# Antibody Fv variants against a Streptomyces PASTA domain protein

The target is a PASTA domain-containing protein from Streptomyces, possibly a single domain of it. The binder is an antibody Fv.

Target sequence: MRKGPILTLATVIALLALSQHAGKQTAELPDLHGMTLRRAQLTAREAGFRQLAGEDALGRHRVPLAGTHWTVCSQQPPPARHGITTLVTVRVVKTNERCPNPLTVGR

Starting design: VH: QVQLVQSGAEVKKPGASVKVSCKAFGYTFNDYPMHWVRQAPGQGLEWVGWIDDSDGFTNYAQKFQGRVTMTRDTSISTAYMELSRLRSDDTAVYYCAREVNFEPRDFAMDYWGQGTMVTVSS VL: DIQMTQSPSSVSASVGDRVTIACRASQRISNDLNWYQQRPGKAPQLLIYAASNLHSGVPSRFSGSGSGTDFTLTINSLQPEDFATYYCQQNIDGPTTFGGGTKLEIK

Predicted complex (target, then binder):
């Protein structure tokens, strides 16, 4: 079963290399940790980033279709100023799952 | 035509358990999550929890955690909600509702069961 | 948790009237806002999804608008079957939450 927004964002990100739009502008990428995937998408968009994708933090290659049922464990790039065309990737788990315990602080 | 048919009304004493069933018709049961929502007499809608469409993953509202169990039997297209250690403020109509999970951003409950009245009285 | 506040809590109106019902979210929810109609003694029914899209079979006299935190449901030319309680619902964050309802009564 598929849901459009997540698959649509993944398609847009795969085509990112062709994007040249607004490459000079920067914005502050907020800390998305602990948000639902749906809220992370909204928050990044409001900050000026148009390209955000979620991926399974547990390595099970699940596609995060129901954005409110997924929680952000980590993000790349970290919170800071970045160009608004930057690919934002979040690693997510389902709400009742534990985030993997990475050794990398602040991600 | 999508339809959700729930089990009949229940009268229970405090401390008992109740298990409500919700049988699905007219769609591929395993393709849609199922929510449970309750409504006390004269009150609004309160989300109880949901069970995932694929692997039966569940998530419950915090106030029901430890007292509610949601399951399903995919061979008969039926979802269940069991609520234990009943008390008088659990008196409500309990609904099952299917979640739409495809474009556009349709995290809505598009079809609802008819409701199951659960009355808890001493 | 996101609180959904509906106003008014009840409204009296006549057949043929135009009625507007408001829903406010305590945090931004983009357009992830659904409306349900519940006739007395019946289950809720989906009316509008994603703030403004009519569910299949819903008459065109119903419309929804809004984005962010402020949303409205409008019924143009009220019909006898429209006397019901109306609920808004957000599903951007878990747990999903409903507004307190607006009871629409006939004079």
């Amino acid at each position: 079963m598929r849901k459009g927004p997540i698959l649509t964002l993944a398609t847009v990100i795969a085509l990112l290399a062709l994007s040249q739009h607004a490459g000079k502008q920067t914005a502050e990428l907020p800390d998305l940790h602990g948000m639902t995937l749906r809220r992370a998408q909204l928050t990044a968009r409001e900050a000026g980033f148009r390209q955000l994708a979620g991926e399974d933090a547990l390595g099970r290659h699940r596609v995060p279709l129901a954005g409110t049922h997924w929680t952000v464990c980590s993000q790349q790039p970290p919170p800071a100023r970045h160009g608004i065309t930057t690919l934002v990737t979040v690693r997510v788990v389902k709400t009742n799952e534990r985030c993997p315990n990475p050794l990398t602080v602040g991600r | 035509q999508v339809q959700l048919v729930q089990s009949g009304a229940e009268v229970k004493k405090p401390g008992a358990s109740v298990k409500v069933s919700c049988k699905a018709f007219g769609y591929t049961f395993n393709d849609y999550p199922m929510h449970w929502v309750r409504q006390a007499p004269g009150q609004g809608l309160e989300w109880v929890g949901w069970i995932d469409d694929s692997d039966g993953f569940t998530n419950y509202a915090q106030k029901f955690q430890g007292r509610v169990t949601m399951t399903r039997d995919t061979s008969i297209s039926t979802a269940y909600m069991e609520l234990s250690r009943l008390r008088s403020d659990d008196t409500a109509v309990y609904y099952c509702a299917r979640e739409v999970n495809f474009e556009p951003r349709d995290f809505a409950m598009d079809y609802w069961g008819q409701g199951t009245m659960v009355t808890v009285s001493s | 948790d996101i609180q959904m506040t509906q106003s008014p809590s009840s409204v009296s109106a006549s057949v043929g009237d135009r009625v507007t019902i408001a829903c406010r979210a305590s945090q931004r929810i983009s357009n992830d806002l659904n409306w349900y109609q519940q006739r007395p003694g019946k289950a809720p029914q989906l009316l509008i999804y994603a703030a403004s899209n009519l569910h299949s079979g819903v008459p065109s006299r119903f419309s929804g608008s809004g984005s962010g935190t402020d949303f409205t449901l409008t019924i143009n030319s009220l019909q006898p079957e429209d006397f019901a309680t109306y609920y808004c619902q957000q599903n951007i964050d878990g747990p999903t939450t409903f507004g307190g309802g607006t009871k629409l009564e006939i004079k």

The target site has three parts. A helix carries Arg38, Arg39, Leu42 and Glu46, preceded by Thr36 in a loop. A second stretch runs from Leu65 to His69, and a third from Lys94, on a strand, to Glu97.

Binder residues take H: for the heavy chain and L: for the light chain, while target residues have no prefix. Numbering is sequential along each chain and follows no antibody scheme. Each candidate is built on and compared with the parent, the best design so far. All structures and outcomes are computed predictions, with nothing measured in a lab.

## 1. L:Isoleucine 92 to tyrosine

In CDR-L3, L:Ile92 rests against Arg38, Arg39 and Leu42 and makes a backbone hydrogen bond to Thr36. With tyrosine there, the candidate comes out behind in the prediction. No reliable pose emerges, but the aromatic ring may be too bulky for this spot on the helix.

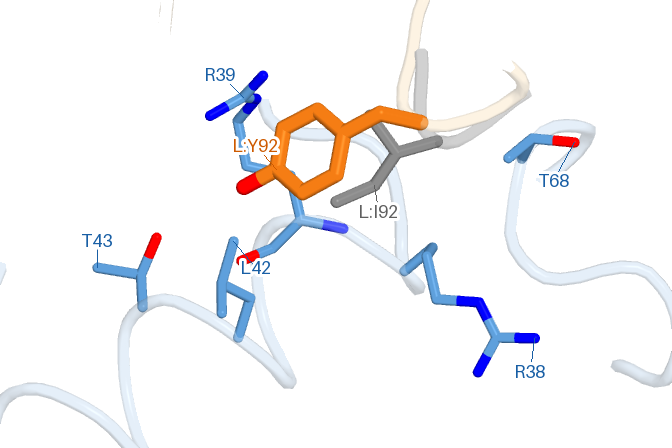
L:Isoleucine 92 (gray) to tyrosine (orange), overlaid on the parent's pose, with target residues including Arg38, Arg39 and Leu42 in blue. These views use one predicted model apiece and draw its polar contacts as dashes; only those that persist from model to model count as bonds in the text.

## 2. H:Phenylalanine 107 to tyrosine, L:isoleucine 92 to leucine

H:Phe107 in CDR-H3 touches Arg38 and Ala66, while L:Ile92 lies against the helix. The pair is inferior by the score. Its placement is uncertain, and either the added hydroxyl or leucine's different branching could be responsible.

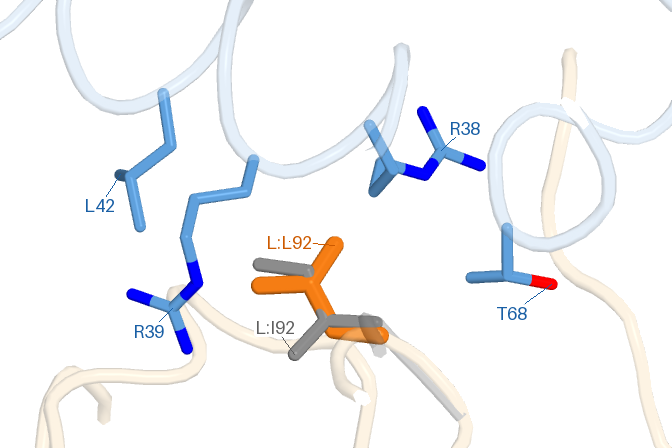
L:Isoleucine 92 to leucine, overlaid on the parent's pose beside Arg38, Arg39 and Leu42.

## 3. H:Aspartate 55 to tryptophan

H:Asp55 in CDR-H2 forms a salt bridge with Lys94. Tryptophan puts the candidate behind in the prediction, with no dependable pose. Trading a small acid for a large neutral ring probably costs a useful charge pair.

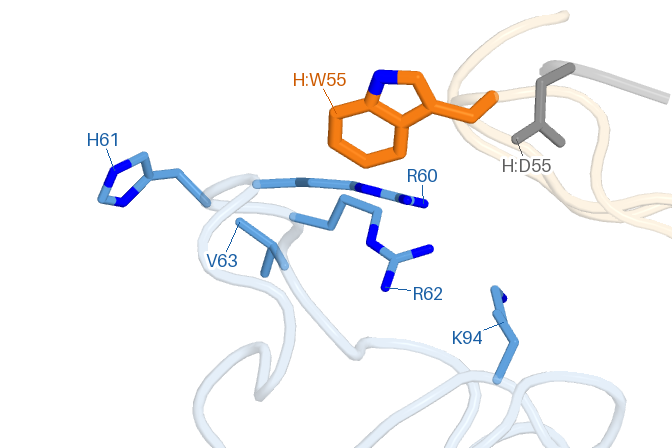
H:Aspartate 55 to tryptophan, with Lys94 and Arg60 through Val63.

## 4. L:Glycine 94 to leucine

L:Gly94 in CDR-L3 only grazes Thr36 and Thr68. This candidate comes out ahead in the prediction and becomes the parent.

L:Leu94 settles against Thr68 and Thr95, plausibly filling space that glycine leaves empty. The pose also shifts: H:Asp106 gains contact with Ala66 and a hydrogen bond to the Gly67 backbone, and H:Phe107 trades Ala66 for His69. Some of the benefit may come from this rearrangement.

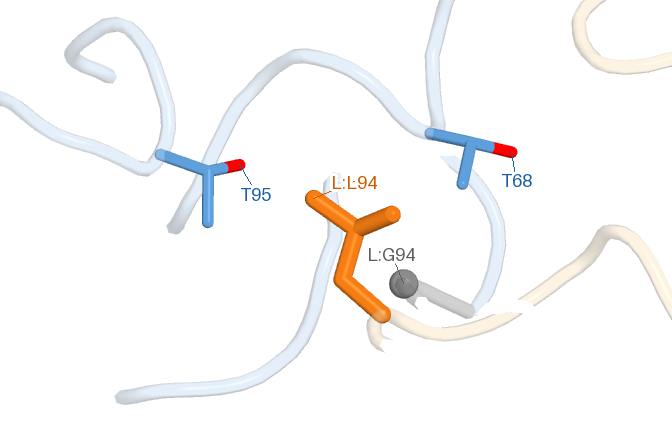
L:Glycine 94 to leucine, with Thr68 and Thr95.

## 5. L:Isoleucine 92 to leucine

In the new parent, L:Ile92 still meets Thr36, Arg38, Arg39 and Leu42. Leucine on its own is inferior by the score and leaves the pose unresolved. The two side chains match in size and are both hydrophobic, so shape probably matters here: isoleucine branches closer to the backbone.

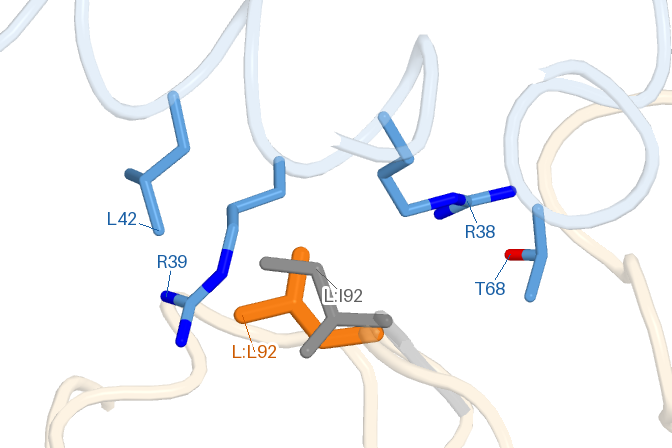
L:Isoleucine 92 to leucine, with Arg38, Arg39, Leu42 and Thr68.

## 6. H:Glutamate 99 to leucine

H:Glu99 in CDR-H3 hydrogen-bonds to His69. The leucine candidate falls behind in the prediction. Its contacts cannot be read reliably, but a hydrocarbon side chain cannot keep that bond and may leave the histidine short of a polar partner.

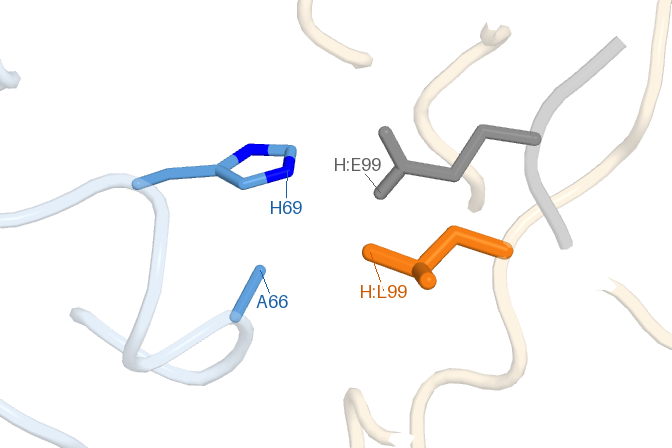
H:Glutamate 99 to leucine, with Ala66 and His69.

## 7. H:Tryptophan 50 to asparagine, L:aspartate 93 to threonine

H:Trp50 in CDR-H2 lies against His69, and L:Asp93 in CDR-L3 forms a salt bridge with Arg39. By the score, this candidate is far inferior, and it has no trustworthy pose. It gives up both a broad ring and a negative charge, and either loss could explain the drop.

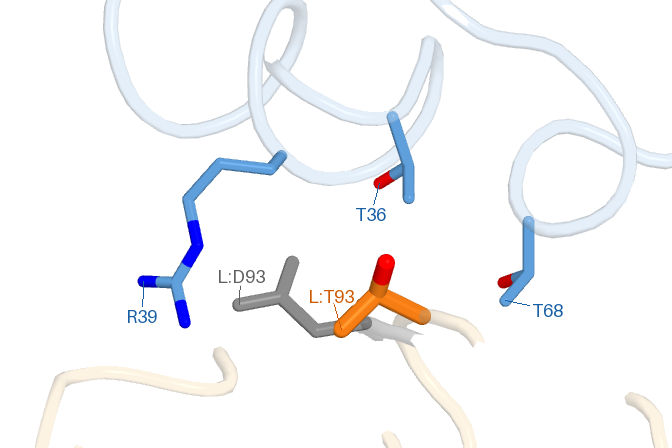
L:Aspartate 93 to threonine, overlaid on the parent's pose near Thr36, Arg39 and Thr68.

## 8. L:Serine 30 to glycine

L:Ser30 in CDR-L1 sits against Leu42. Glycine comes out far ahead in the prediction and is carried forward with L:Leu94.

L:Gly30 hardly reaches Leu42. Elsewhere, H:Trp50 gains a hydrogen bond to His69, while H:Asp106 loses its bond to Gly67 and L:Asp32 its packing against Arg38. These contacts do not explain so large a gain. Glycine may allow the loop a backbone shape that serine disfavors.

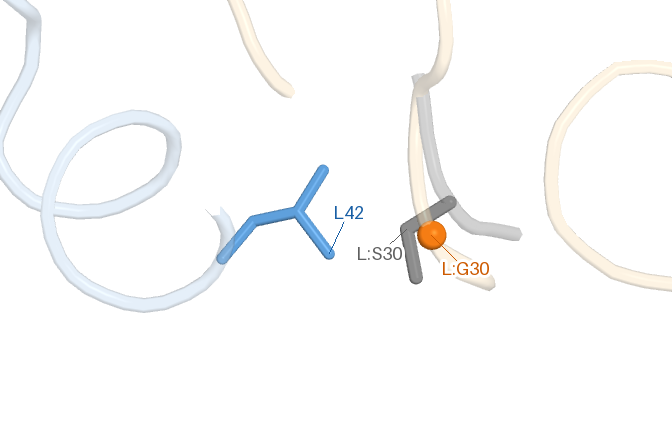
L:Serine 30 to glycine, with Leu42.

## 9. H:Aspartate 55 to threonine, L:isoleucine 92 to threonine

H:Asp55 pairs with Lys94, and L:Ile92 contacts Thr36 and the helix. The two threonines leave the candidate far behind in the prediction.

H:Thr55 makes no consistent target contact, whereas L:Thr92 keeps all of isoleucine's partners. H:Trp50 loses its hydrogen bond to His69, and L:Asp32 regains packing against Arg38. The cost may lie in the missing salt bridge, in a more polar side chain beside Leu42, or in both.

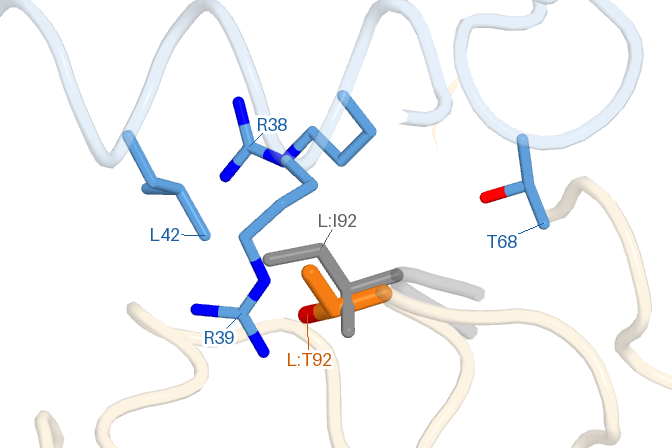
L:Isoleucine 92 to threonine, with Arg38, Arg39 and Leu42.

## 10. H:Arginine 105 to isoleucine, L:isoleucine 92 to glutamine

H:Arg105 in CDR-H3 only brushes Arg38, Leu65 and Ala66, while L:Ile92 nestles against the helix. The result is far inferior by the score, with no settled pose. Flexible, polar glutamine is plausibly a poor substitute for isoleucine, though its effect cannot be separated from the heavy-chain edit.

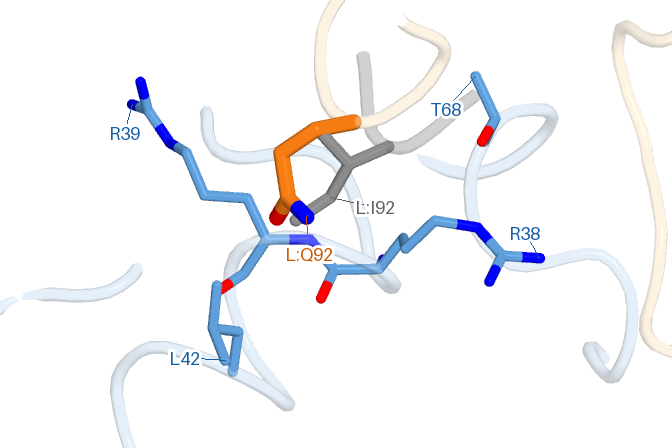
L:Isoleucine 92 to glutamine, with Arg38, Arg39 and Leu42.

## 11. H:Proline 104 to aspartate, H:arginine 105 to lysine

Both CDR-H3 residues make only glancing contact, H:Pro104 with Arg38 and H:Arg105 with Arg38, Leu65 and Ala66. Together the edits come out ahead in the prediction, and both join the parent.

H:Asp104 makes a backbone hydrogen bond to Arg38, H:Lys105 just skims that residue, and H:Asn101 gains contact with Ala66. Removing proline may free the backbone, and an acid may suit the positive surroundings, but neither edit is tested alone.

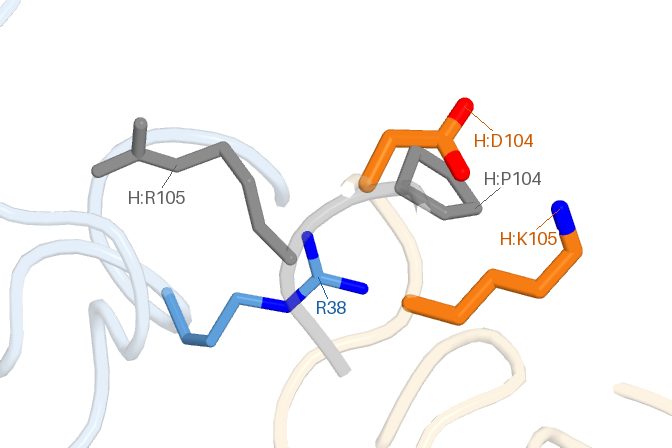
H:Proline 104 to aspartate and H:arginine 105 to lysine near Arg38, with the earlier binder overlaid on the new pose.

## 12. H:Aspartate 52 to tyrosine

H:Asp52 in CDR-H2 holds a salt bridge with Lys94. Tyrosine is inferior by the score.

H:Tyr52 scarcely meets Lys94. L:Leu94 regains a contact with Thr95 that this parent lacks, but H:Asn101 loses Leu65 and Ala66, and H:Asp106 no longer packs against Arg38. The lost charge pair is the likely cause, perhaps compounded by the looser fit of CDR-H3.

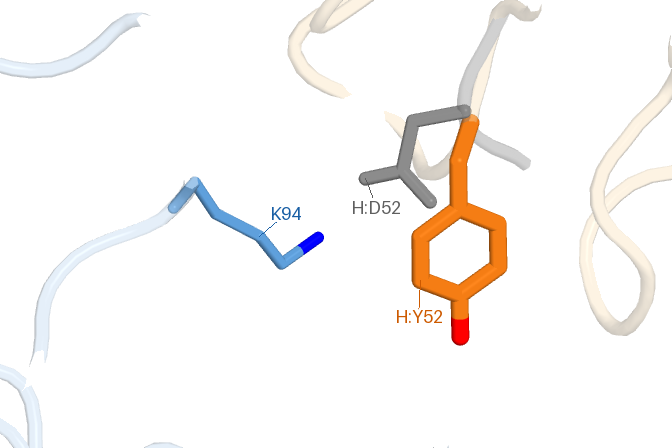
H:Aspartate 52 to tyrosine, with Lys94.

## 13. L:Arginine 28 to asparagine, L:isoleucine 92 to tryptophan

L:Arg28 in CDR-L1 lies against Glu46 in a salt bridge and makes a backbone hydrogen bond to Arg39. L:Ile92 touches the same helix. The prediction puts this candidate far behind and cannot place it reliably. Asparagine lacks arginine's charge and reach, and tryptophan may crowd the helix, so both could contribute.

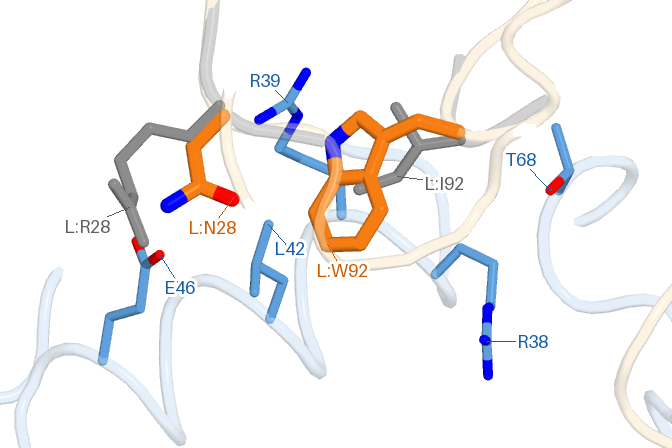
L:Arginine 28 to asparagine and L:isoleucine 92 to tryptophan, overlaid on the parent's pose with Arg38, Arg39, Leu42 and Glu46.

## 14. L:Isoleucine 92 to arginine

The L:Ile92 side chain sits among Arg38, Arg39 and Leu42. Arginine is far inferior by the score and yields no credible pose. A long, positive side chain would probably be repelled by the two target arginines, as well as fitting poorly.

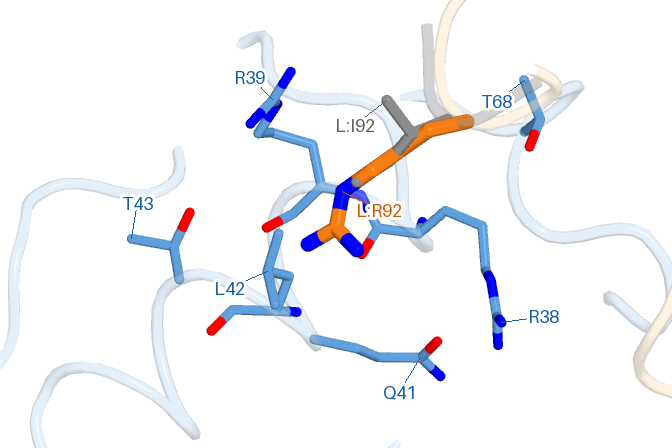
L:Isoleucine 92 to arginine, overlaid on the parent's pose with Arg38, Arg39, Gln41 and Leu42.

## 15. H:Threonine 58 to isoleucine, L:isoleucine 92 to glycine

H:Thr58 in CDR-H2 has only marginal contact with Asn96, while L:Ile92 leans on the helix. This pair comes out far behind in the prediction, its pose uncertain. Glycine removes the side chain that meets the helix, a likely cost, although H:Ile58 may share the responsibility.

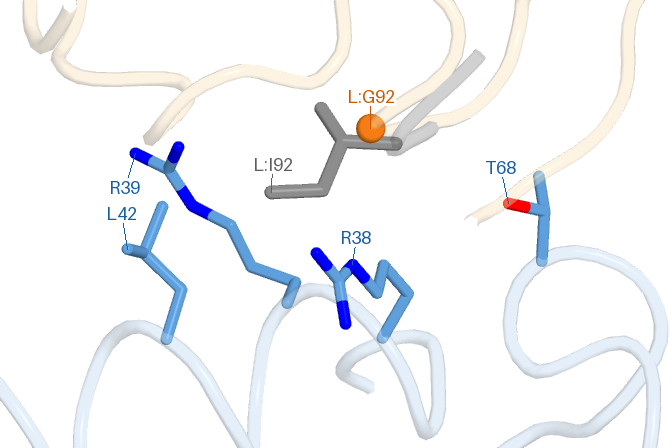
L:Isoleucine 92 to glycine, with Arg38, Arg39 and Leu42.

## 16. H:Asparagine 101 to leucine

H:Asn101 in CDR-H3 rests on Leu65 and Ala66. The candidate comes out about level in the prediction, so the parent stays. H:Leu101 keeps both contacts, and L:Asp93 adds packing against Arg39. The position seems to accept either a polar or a nonpolar side chain of this size.

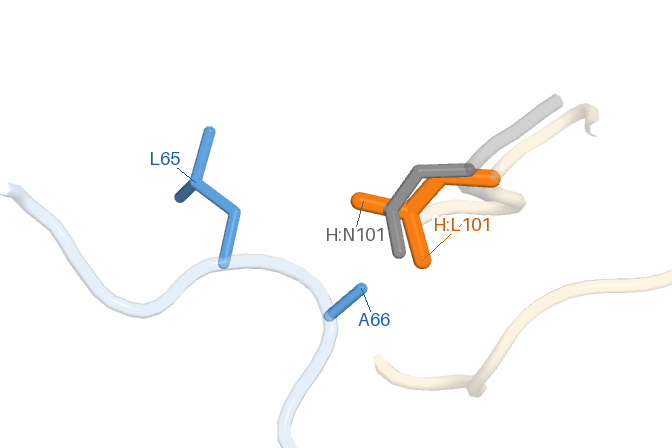
H:Asparagine 101 to leucine, with Leu65 and Ala66.

## 17. H:Aspartate 106 to asparagine, L:aspartate 93 to tryptophan

H:Asp106 in CDR-H3 touches Arg38 and Ala66, forms a salt bridge with Arg38, and hydrogen-bonds to the Gly67 and Thr68 backbone and the Thr68 side chain. L:Asp93 pairs with Arg39. By the score, the candidate is far inferior, and no clear pose results. Removing an acidic partner from each arginine is a plausible cause, though tryptophan's bulk may also matter.

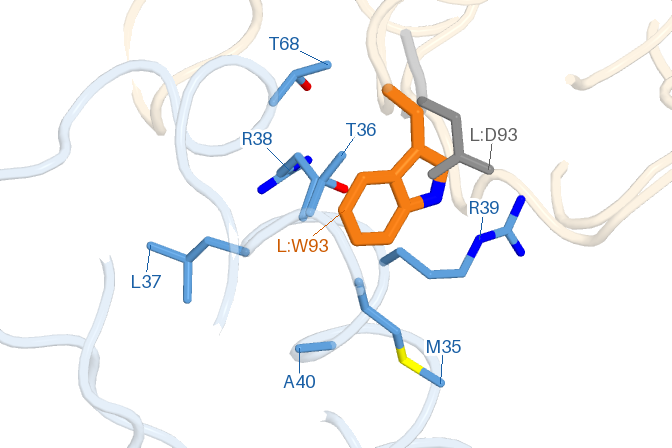
L:Aspartate 93 to tryptophan, overlaid on the parent's pose with Met35 through Ala40 and Thr68.

## The best design and what the target wants

Candidate 11 is the best overall, far ahead of the start in the prediction and with a confidently modelled interface. It carries L:glycine 94 to leucine, L:serine 30 to glycine, H:proline 104 to aspartate and H:arginine 105 to lysine.

Final design: VH: QVQLVQSGAEVKKPGASVKVSCKAFGYTFNDYPMHWVRQAPGQGLEWVGWIDDSDGFTNYAQKFQGRVTMTRDTSISTAYMELSRLRSDDTAVYYCAREVNFEDKDFAMDYWGQGTMVTVSS VL: DIQMTQSPSSVSASVGDRVTIACRASQRIGNDLNWYQQRPGKAPQLLIYAASNLHSGVPSRFSGSGSGTDFTLTINSLQPEDFATYYCQQNIDLPTTFGGGTKLEIK

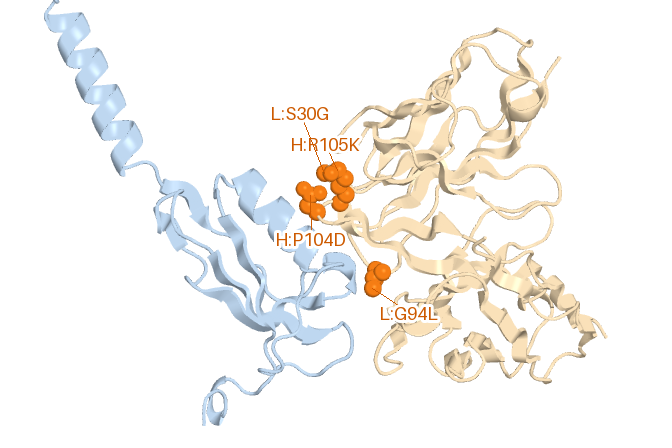
The whole final complex, with the target pale blue, the binder pale orange and side chains that differ from the start as orange spheres.

At the helix, the predictions favor a compact, branched hydrophobic residue, L:Ile92, against Arg38, Arg39 and Leu42. Tyrosine, arginine and even leucine each fall behind alone. Threonine, glutamine, tryptophan and glycine also appear in inferior candidates, but only alongside second edits.

The predictions also favor complementary charges: H:Asp106 and L:Asp32 at Arg38, L:Asp93 at Arg39, H:Asp52 at Lys94, and L:Arg28 at Glu46. Single edits support H:Asp52 and H:Asp55, although the latter's salt bridge is absent from the final model. The others rest on paired edits or modelled contacts alone.

Around the middle stretch, the favored design offers His69 a polar partner in H:Glu99 and a ring in H:Trp50, and meets Thr68 with hydrophobic L:Leu94 and H:Phe107. H:Phe57, never varied, covers Lys94 through Glu97. In the loops, L:Gly30 and the H:Asp104 and H:Lys105 pair are preferred, while H:101 takes asparagine or leucine.

For predicted binding, the edits to avoid are those that reshape L:Ile92, put a positive charge there beside the target's arginines, or remove the acids facing its basic residues.